Substitutions in a nanobody against a TlpA family protein disulfide reductase

The target was a TlpA family protein disulfide reductase from a Saprospirales bacterium: MKIILVALGLLLGANFSDAGDFAQKADRVSKVDVLNFDELEPMLCPERAGEETMVVNFFATWCQPCVKEMPYFLELYEEYREEGLRFIIVSLDFPQHLESRLLPFIEENNIEVEVYLLDDTRQNYWIPKVSEDWSGSIPATIVCNGEVRKFYEREFHNTGELKEVVDPLLFN

The starting nanobody, numbered sequentially along its chain, was: QVQLVESGGGLVQPRGSLRLSCAASGFTVSNAAISWYRQAPGKEREMVSTIFGDGSETNYSDSVKGRFTISRDNAKNTVYLHMNSLKPEDTAVYYCNAYLPRDLPWGQGTQVTVSS

Structure prediction before any mutation:
């Protein structure tokens, strides 16, 4: 949230900030890739990332517990981005709702991390490939570095709970 | 185990009404996107309507807009399809299914027959 305030100083001169904000807003809104699972899978915990710690969160804008926990993931990312944490959001929203639901959600929450929309109706194919025991219920989260991969089929209720599962991989 | 069970079908006159029920077990309907489908004899199964997990958004095929309403009762873990102004072309077996969870089998469906 760093720059709305520069716009505050420009409350009287909103035109100056509007041009800049408009350009950035348009770029961000246009950058959600829609992928099938074969395209998405190589991006989830890639072996070449070495010991890079990655958090992958599966959510949808229509999933109330997913939306409720999202601020904690964003807080974790802001705290740990300088420590090398990578955070990827995978949306299971229907593709026809990209513009009506997902993009507005991204904008409203100032989400600047990678977001992909998974468009793949073969749930019995890709759900087990994410985690053998996953029921398919969301929210669900992968926490990994190149050698360790953990899967959590649950809602996180605060940032501390996220740190409990991320810290061992990020700081060791 | 997860399943959805359809009920509430029957024989009805044109311009009549029915309410179909989709009862879920093994998962919570408010955490899923639940869709009604129908399959007429000799045709492929087609989506009719969807209700999303927060209940604030619904979707309808063009053929049923204005006549059908999808709704949910979280306490009963059940999704409904309220069908009004029924036409003979609405005759089909109606099914519900969900995008998630995995391994959710199709139910037996519930027959809706609109007489002439």
């Amino acid at each position: 949230m760093k720059i709305i305030l520069v716009a505050l100083g420009l409350l009287l001169g909103a035109n100056f900030s509007d041009a800049g904000d408009f350009a950035q807003k348009a770029d961000r809104v246009s950058k959600v890739d829609v992928l099938n699972f074969d395209e998405l899978e190589p991006m989830l915990c890639p072996e070449r990332a070495g010991e890079e710690t990655m958090v992958v969160n599966f959510f949808a804008t229509w999933c109330q517990p997913c939306v409720k926990e999202m601020p904690y993931f964003l807080e974790l990312y802001e705290e740990y981005r300088e420590e090398g944490l990578r955070f990827i959001i995978v949306s299971l929203d229907f593709p026809q709702h990209l513009e009506s639901r997902l993009l507005p959600f991204i904008e409203e929450n100032n989400i600047e991390v990678e977001v992909y929309l998974l468009d793949d109706t073969r749930q019995n194919y890709w759900i087990p490939k994410v985690s053998e025991d996953w029921s398919g219920s969301i929210p669900a989260t992968i926490v990994c570095n190149g050698e360790v991969r953990k899967f959590y089929e649950r809602e996180f209720h605060n940032t501390g709970e996220l740190k409990e599962v991320v810290d061992p991989l990020l700081f060791n | 185990q997860v399943q959805l069970v359809e009920s509430g079908g029957g024989l009805v006159q044109p311009r009549g009404s029915l309410r179909l029920s989709c009862a879920a077990s093994g998962f919570t309907v408010s955490n899923a996107a639940i869709s009604w489908y129908r399959q007429a004899p000799g045709k492929e199964r087609e989506m009719v309507s969807t209700i999303f997990g927060d209940g604030s958004e619904t979707n309808y095929s063009d053929s049923v807009k204005g006549r059908f309403t999808i709704s949910r009762d979280n306490a009963k873990n059940t999704v409904y399809l309220h069908m009004n102004s029924l036409k003979p072309e609405d005759t089909a077996v109606y099914y519900c299914n969900a995008y998630l969870p995995r391994d959710l089998p199709w139910g037996q469906g519930t027959q809706v027959t609109v007489s002439s």

All structures and binding effects described here were predicted, and none was measured.

The first mutant of the starting nanobody, the initial working design, was p.Leu100Met/p.Pro101Leu. In CDR3, Leu100 had packed against target Gly136 and Ile138, while Pro101 grazed target Ser135. Computed binding went down. No reliable pose emerged, so neither substitution could be blamed individually.

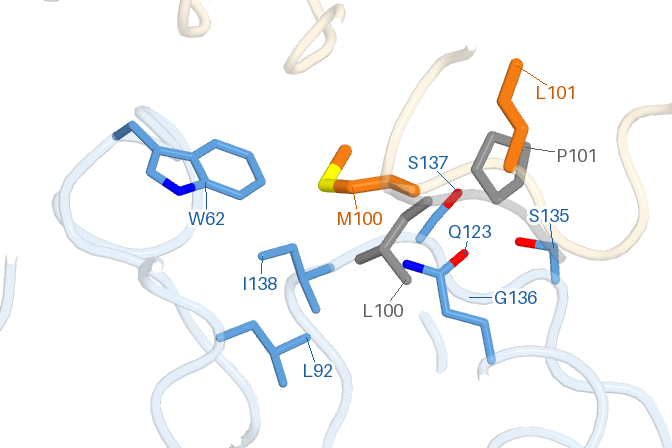
Substitutions p.Leu100Met/p.Pro101Leu near target Ser135, Gly136 and Ile138, with old side chains gray, new ones orange and target residues blue. The close-ups each come from a single predicted structure, whose polar contacts are dashed; the discussion ignores those that don't recur across predictions.

Next came p.Glu57Asp/p.Arg102Leu/p.Asp103Asn. CDR2's Glu57 had hydrogen-bonded to target His97 and formed a salt bridge with target Arg101. In CDR3, Arg102 lay against target Ile127, Pro128 and Ser135 and bonded to the backbone of Glu132, Trp134 and Ser135, while Asp103 made a backbone hydrogen bond to target Asn124. The mutant underperformed in silico. Its placement was uncertain, but leucine cannot supply arginine's side-chain hydrogen bonds.

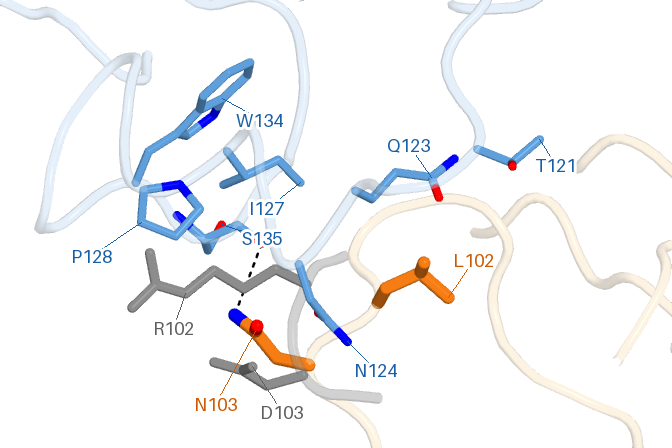
Substitutions p.Arg102Leu/p.Asp103Asn near target Asn124, Ile127 and Trp134.

In p.Thr50His/p.Tyr99His/p.Asp103Asn, Asp103 changed alongside CDR2's Thr50, which brushed target Phe94, and CDR3's Tyr99, which packed against target Leu92, Phe94 and Gln123, with a backbone bond to the last. This combination ranked lower. Without a dependable pose, the cause stayed open.

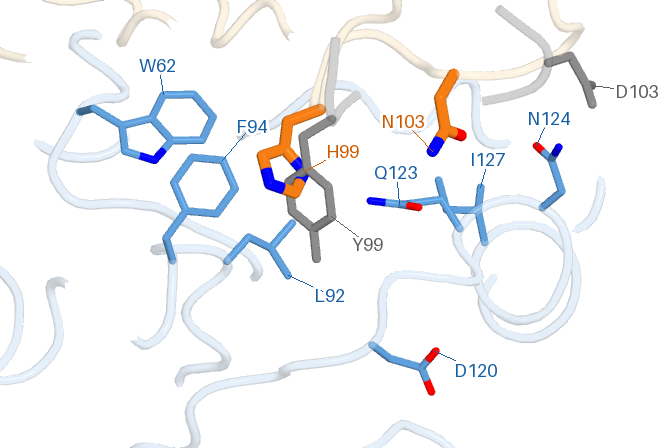
Substitutions p.Tyr99His/p.Asp103Asn near target Phe94, Gln123 and Asn124.

The mutant p.Asn31Gln/p.Leu100His altered CDR1's Asn31, in light contact with target Trp62 and Pro65, and Leu100 beside target Ile138. It underperformed in silico and could not be placed reliably. Polar histidine may have suited that greasy neighbor poorly.

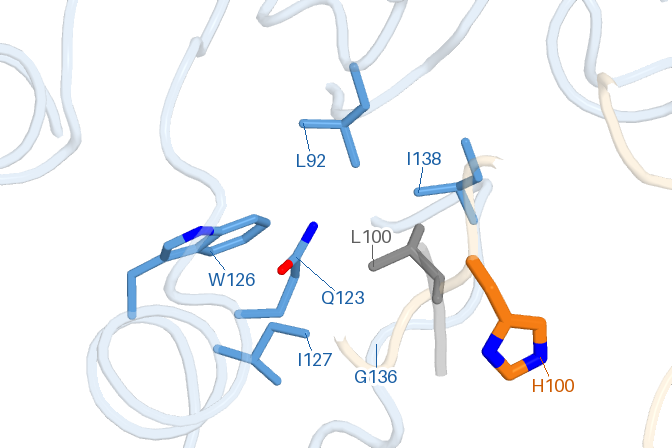
Substitution p.Leu100His near target Leu92, Trp126 and Ile138.

With p.Phe52Gln/p.Tyr99Pro/p.Arg102Phe, CDR2 gave up Phe52, which rested against target Trp62, Phe94 and His97, and CDR3 gave up the side chains beside target Leu92 and Ile127. Computed binding fell, and the pose was unresolved. Replacing three well-connected residues probably removed too much at once.

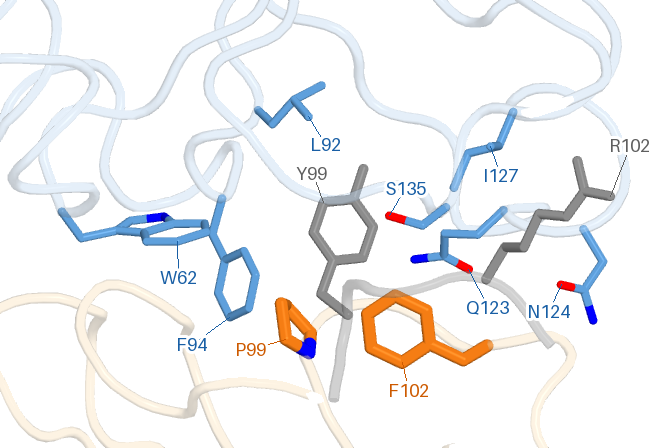
Substitutions p.Tyr99Pro/p.Arg102Phe, overlaid on the earlier pose, near target Phe94, Ile127 and Ser135.

The pair p.Thr50Ser/p.Phe52Leu trimmed two CDR2 residues facing target Phe94. The result ranked lower, with no trustworthy pose. Leucine is hydrophobic, but perhaps could not replace a flat ring among the target's aromatic side chains.

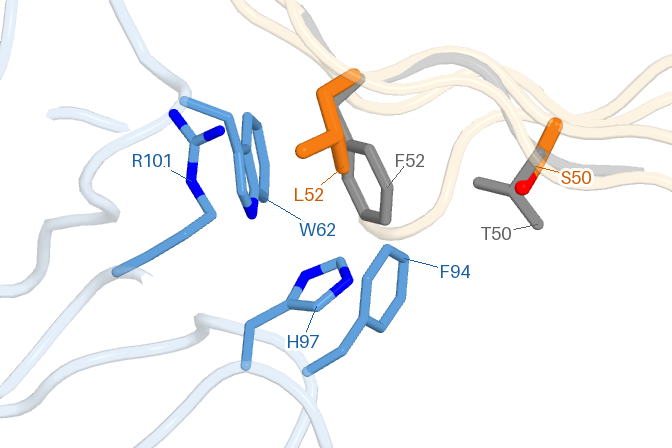
Substitutions p.Thr50Ser/p.Phe52Leu near target Trp62, Phe94 and His97.

In p.Asp54Gly/p.Arg102Gln/p.Asp103Glu, the CDR3 residues bonded to target Trp134 and Asn124 changed together with CDR2's Asp54, which had a backbone bond to target Trp62 and a salt bridge to target Arg101. Computed binding dropped. No pose was convincing, though losing the charges at 54 and 102 was a plausible cause.

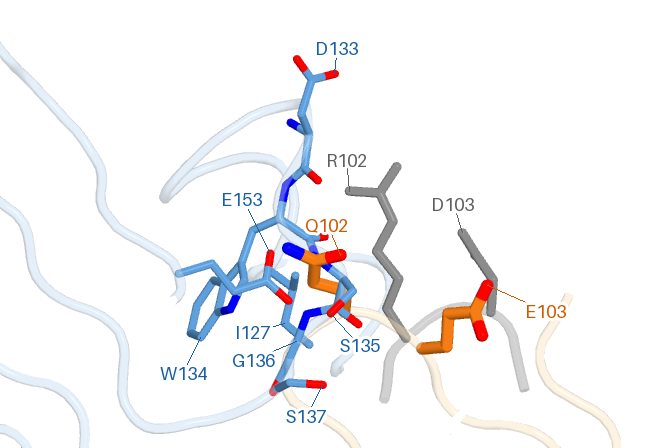
Substitutions p.Arg102Gln/p.Asp103Glu, overlaid on the earlier pose, near target Asp133, Trp134 and Ser135.

Then p.Ser56Tyr/p.Tyr99Lys replaced CDR2's Ser56, which skimmed target Arg101, and the ring against target Leu92 and Phe94. This mutant underperformed in silico and lacked a settled pose. Charged lysine may have been unwelcome on that hydrophobic patch.

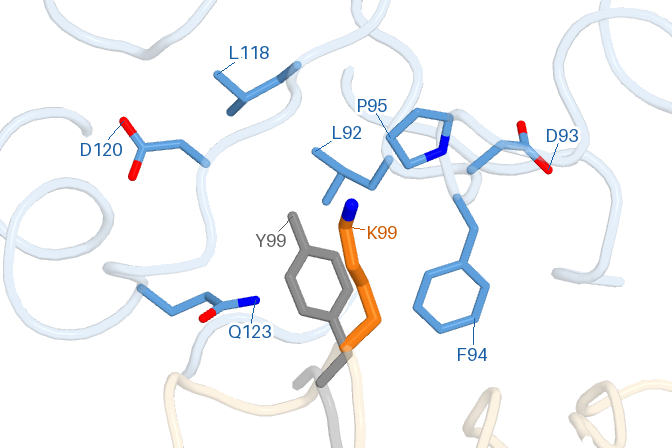
Substitution p.Tyr99Lys near target Leu92, Phe94 and Asp120.

The mutant p.Ser30Thr/p.Tyr99His/p.Pro101Leu changed CDR1's Ser30, which had no steady contact, Tyr99 on that same patch, and Pro101 near target Ser135. Computed binding went up sharply, making this the working design. The pose shifted. Thr30 still made no steady contact, His99 packed only against target Phe94, and Leu101 formed a backbone bond to target Gln123. Binder Leu100 exchanged target Gly136 for Trp62 and Leu92, and binder Ser56 bonded to target Arg101 as Glu57 lost its salt bridge. Both His99 and Leu101 had appeared in lower-ranking mutants, so the gain probably depended on the combination, perhaps by reseating CDR3.

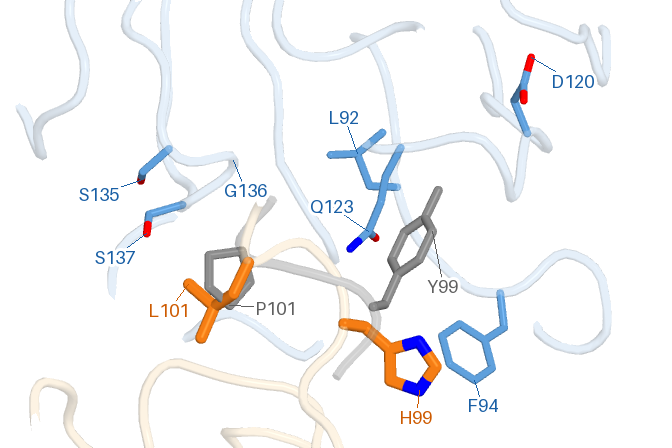
Substitutions p.Tyr99His/p.Pro101Leu near target Phe94, Gln123 and Ser135.

Next, p.His99Met/p.Leu100Thr replaced the ring against target Phe94 and a leucine now touching target Trp62, Leu92, Trp126 and Ile138, with a backbone bond to Gln123. It ranked far lower and had no reliable pose. Short, polar threonine probably filled that hydrophobic site poorly, although losing the ring could also have mattered.

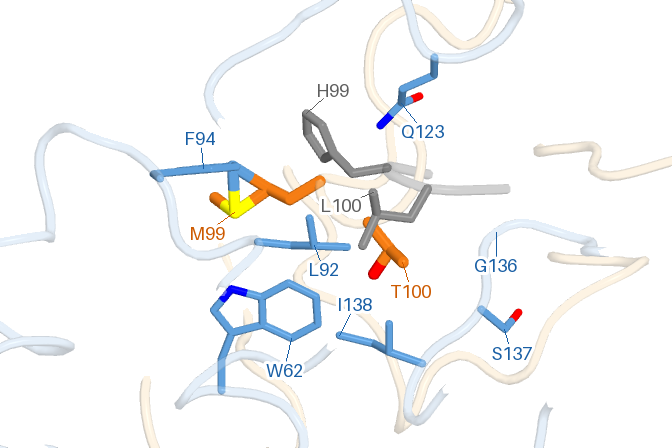
Substitutions p.His99Met/p.Leu100Thr near target Leu92, Phe94 and Ile138.

The single substitution p.Phe52Tyr added a hydroxyl to the ring among target Trp62, Phe94 and His97. Computed binding fell steeply. The pose became uncertain, but the result suggested a snug site with little room or no partner for the hydroxyl.

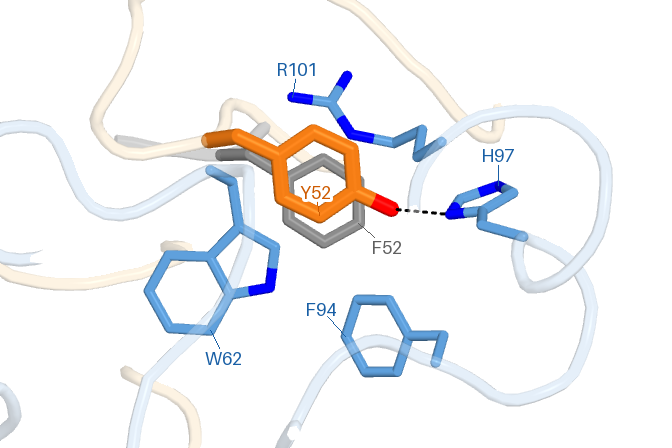
Substitution p.Phe52Tyr near target Trp62, Phe94 and His97.

Alone, p.Leu100Met swapped the branched side chain between target Trp62, Leu92, Trp126 and Ile138 for an unbranched one. It underperformed badly in silico. Met100 retained target Leu92, Trp126 and the Gln123 bond but lost Trp62 and Ile138, suggesting that leucine fitted this background better.

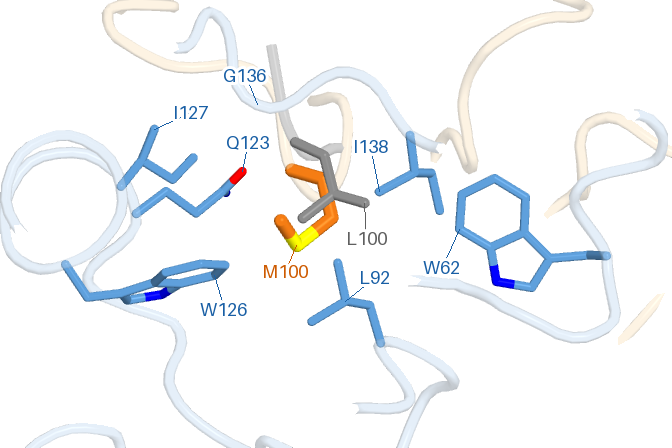
Substitution p.Leu100Met near target Trp62, Trp126 and Ile138.

The mutant p.Thr58Glu/p.Leu100Met made the same leucine swap and replaced CDR2's Thr58, which hydrogen-bonded to target His97. It outperformed the working design in silico and took its place. Glu58 kept the His97 bond, while Met100 packed against target Leu92 and Trp126 without the Gln123 bond. Since methionine alone had ranked far lower, Glu58 made the difference. The contacts did not explain why, though its negative charge may have suited the region around target His97 and Arg101.

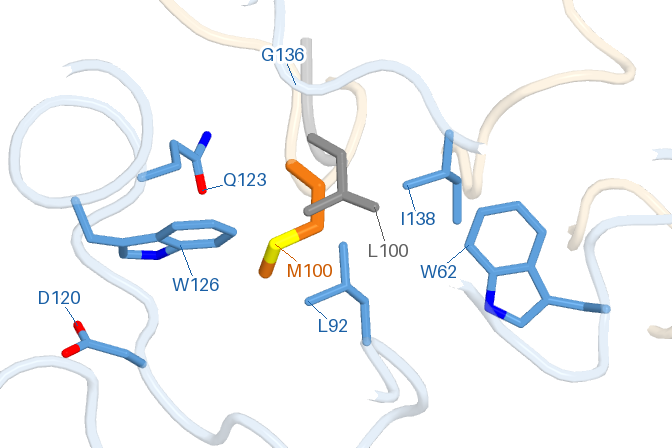
Substitution p.Leu100Met near target Leu92, Gln123 and Trp126.

In p.Glu58Leu/p.Ala98Glu/p.Arg102Ser, the substitutions fell on that glutamate, on CDR3's Ala98, which grazed target Gln123, and on the arginine bonded to target Glu132 through Ser135. Computed binding dropped heavily, leaving no credible pose. Lost side-chain hydrogen bonds at 58 and 102 were likely contributors.

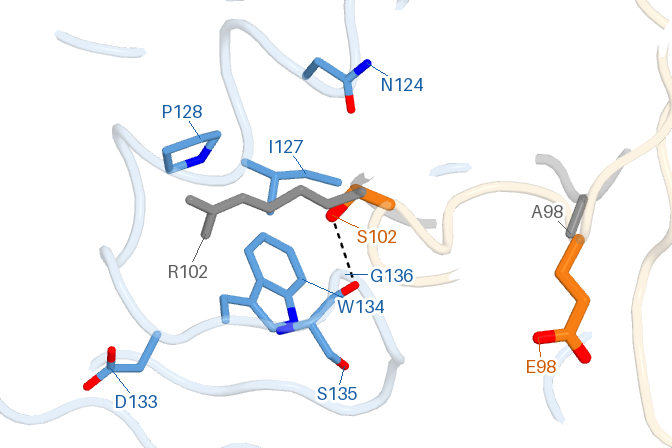
Substitutions p.Ala98Glu/p.Arg102Ser near target Asn124, Ile127 and Trp134.

With p.Asn31Gly, CDR1 shed a side chain that only brushed target Trp62. The mutant ranked higher and became the working design. Gly31 lightly touched target Trp62, Cys63, Pro65 and Ile138. Binder Thr30 gained packing and a backbone bond with target Gln64, and binder Gly53 a backbone bond with target Trp62, although binder Thr50 and Met100 lost target Phe94 and Leu92, respectively. Small, flexible glycine probably let the backbones approach more closely.

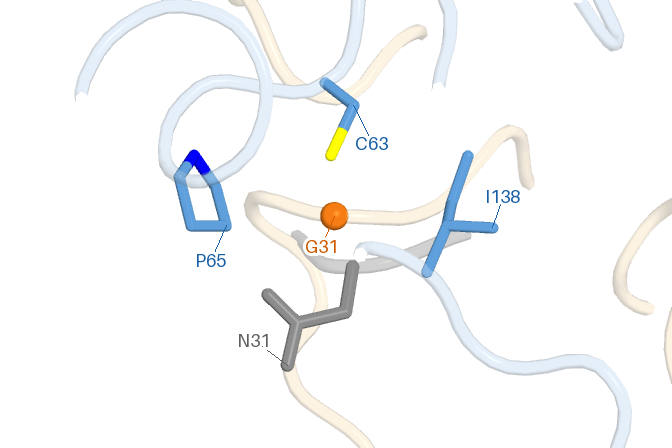
Substitution p.Asn31Gly near target Cys63, Pro65 and Ile138.

The mutant p.Thr30Asn/p.Glu58Arg/p.Leu101Met changed the residues bonded to target Gln64 and His97, plus a leucine now resting on target Gly136 and Ser137. It ranked much lower. Asn30 added a hydrogen bond to target Gln64 and Met100 picked up target Gln123, but Arg58 made no steady contact and Met101 kept only target Ser137. Charge reversal at 58 may have outweighed the additions, though it was not tested alone.

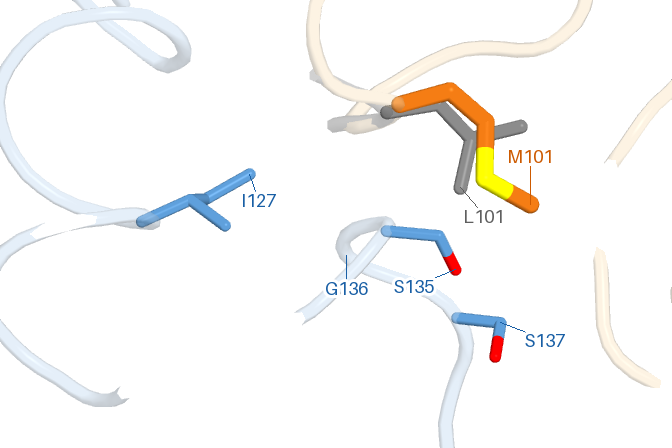
Substitution p.Leu101Met near target Ser135, Gly136 and Ser137.

The best design overall carried p.Ser30Thr/p.Asn31Gly/p.Thr58Glu/p.Tyr99His/p.Leu100Met/p.Pro101Leu. It far outperformed the starting nanobody in silico, with a confidently predicted interface, and its sequence was: QVQLVESGGGLVQPRGSLRLSCAASGFTVTGAAISWYRQAPGKEREMVSTIFGDGSEENYSDSVKGRFTISRDNAKNTVYLHMNSLKPEDTAVYYCNAHMLRDLPWGQGTQVTVSS

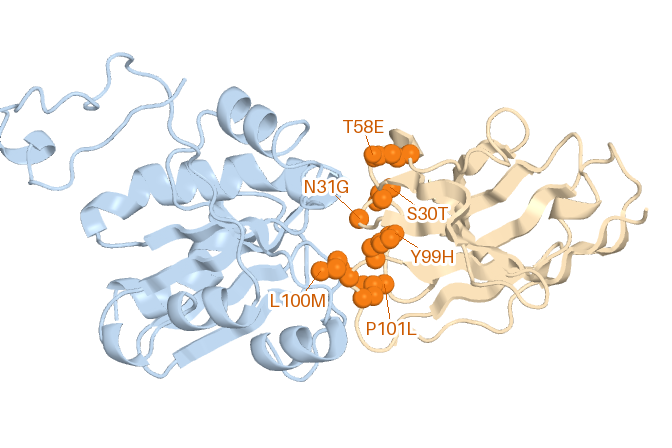
The final complex, with the target pale blue, the binder pale orange and side chains that differ from the start as orange spheres.

The predictions favored a binder that surrounded target Trp62 and Phe94 with Ala33, Phe52 and His99, with phenylalanine preferred to tyrosine at 52. They favored glycine at 31, with binder positions 30, 53 and 54 making backbone bonds to target Gln64 and Trp62, and acidic residues at 54 and 58 facing target Arg101 and His97. In CDR3, they favored a hydrophobic residue at 100 against target Trp126, Leu101 over target Gly136 and Ser137, Arg102 bonding to the target backbone around Trp134, and Asp103 beside target Asn124.

Methionine at 100 was worth using only alongside Glu58. Polar residues at 100, leucine or arginine at 58, and any replacement of Arg102 appeared only in lower-ranking mutants and looked best avoided, though each was tested only together with other substitutions.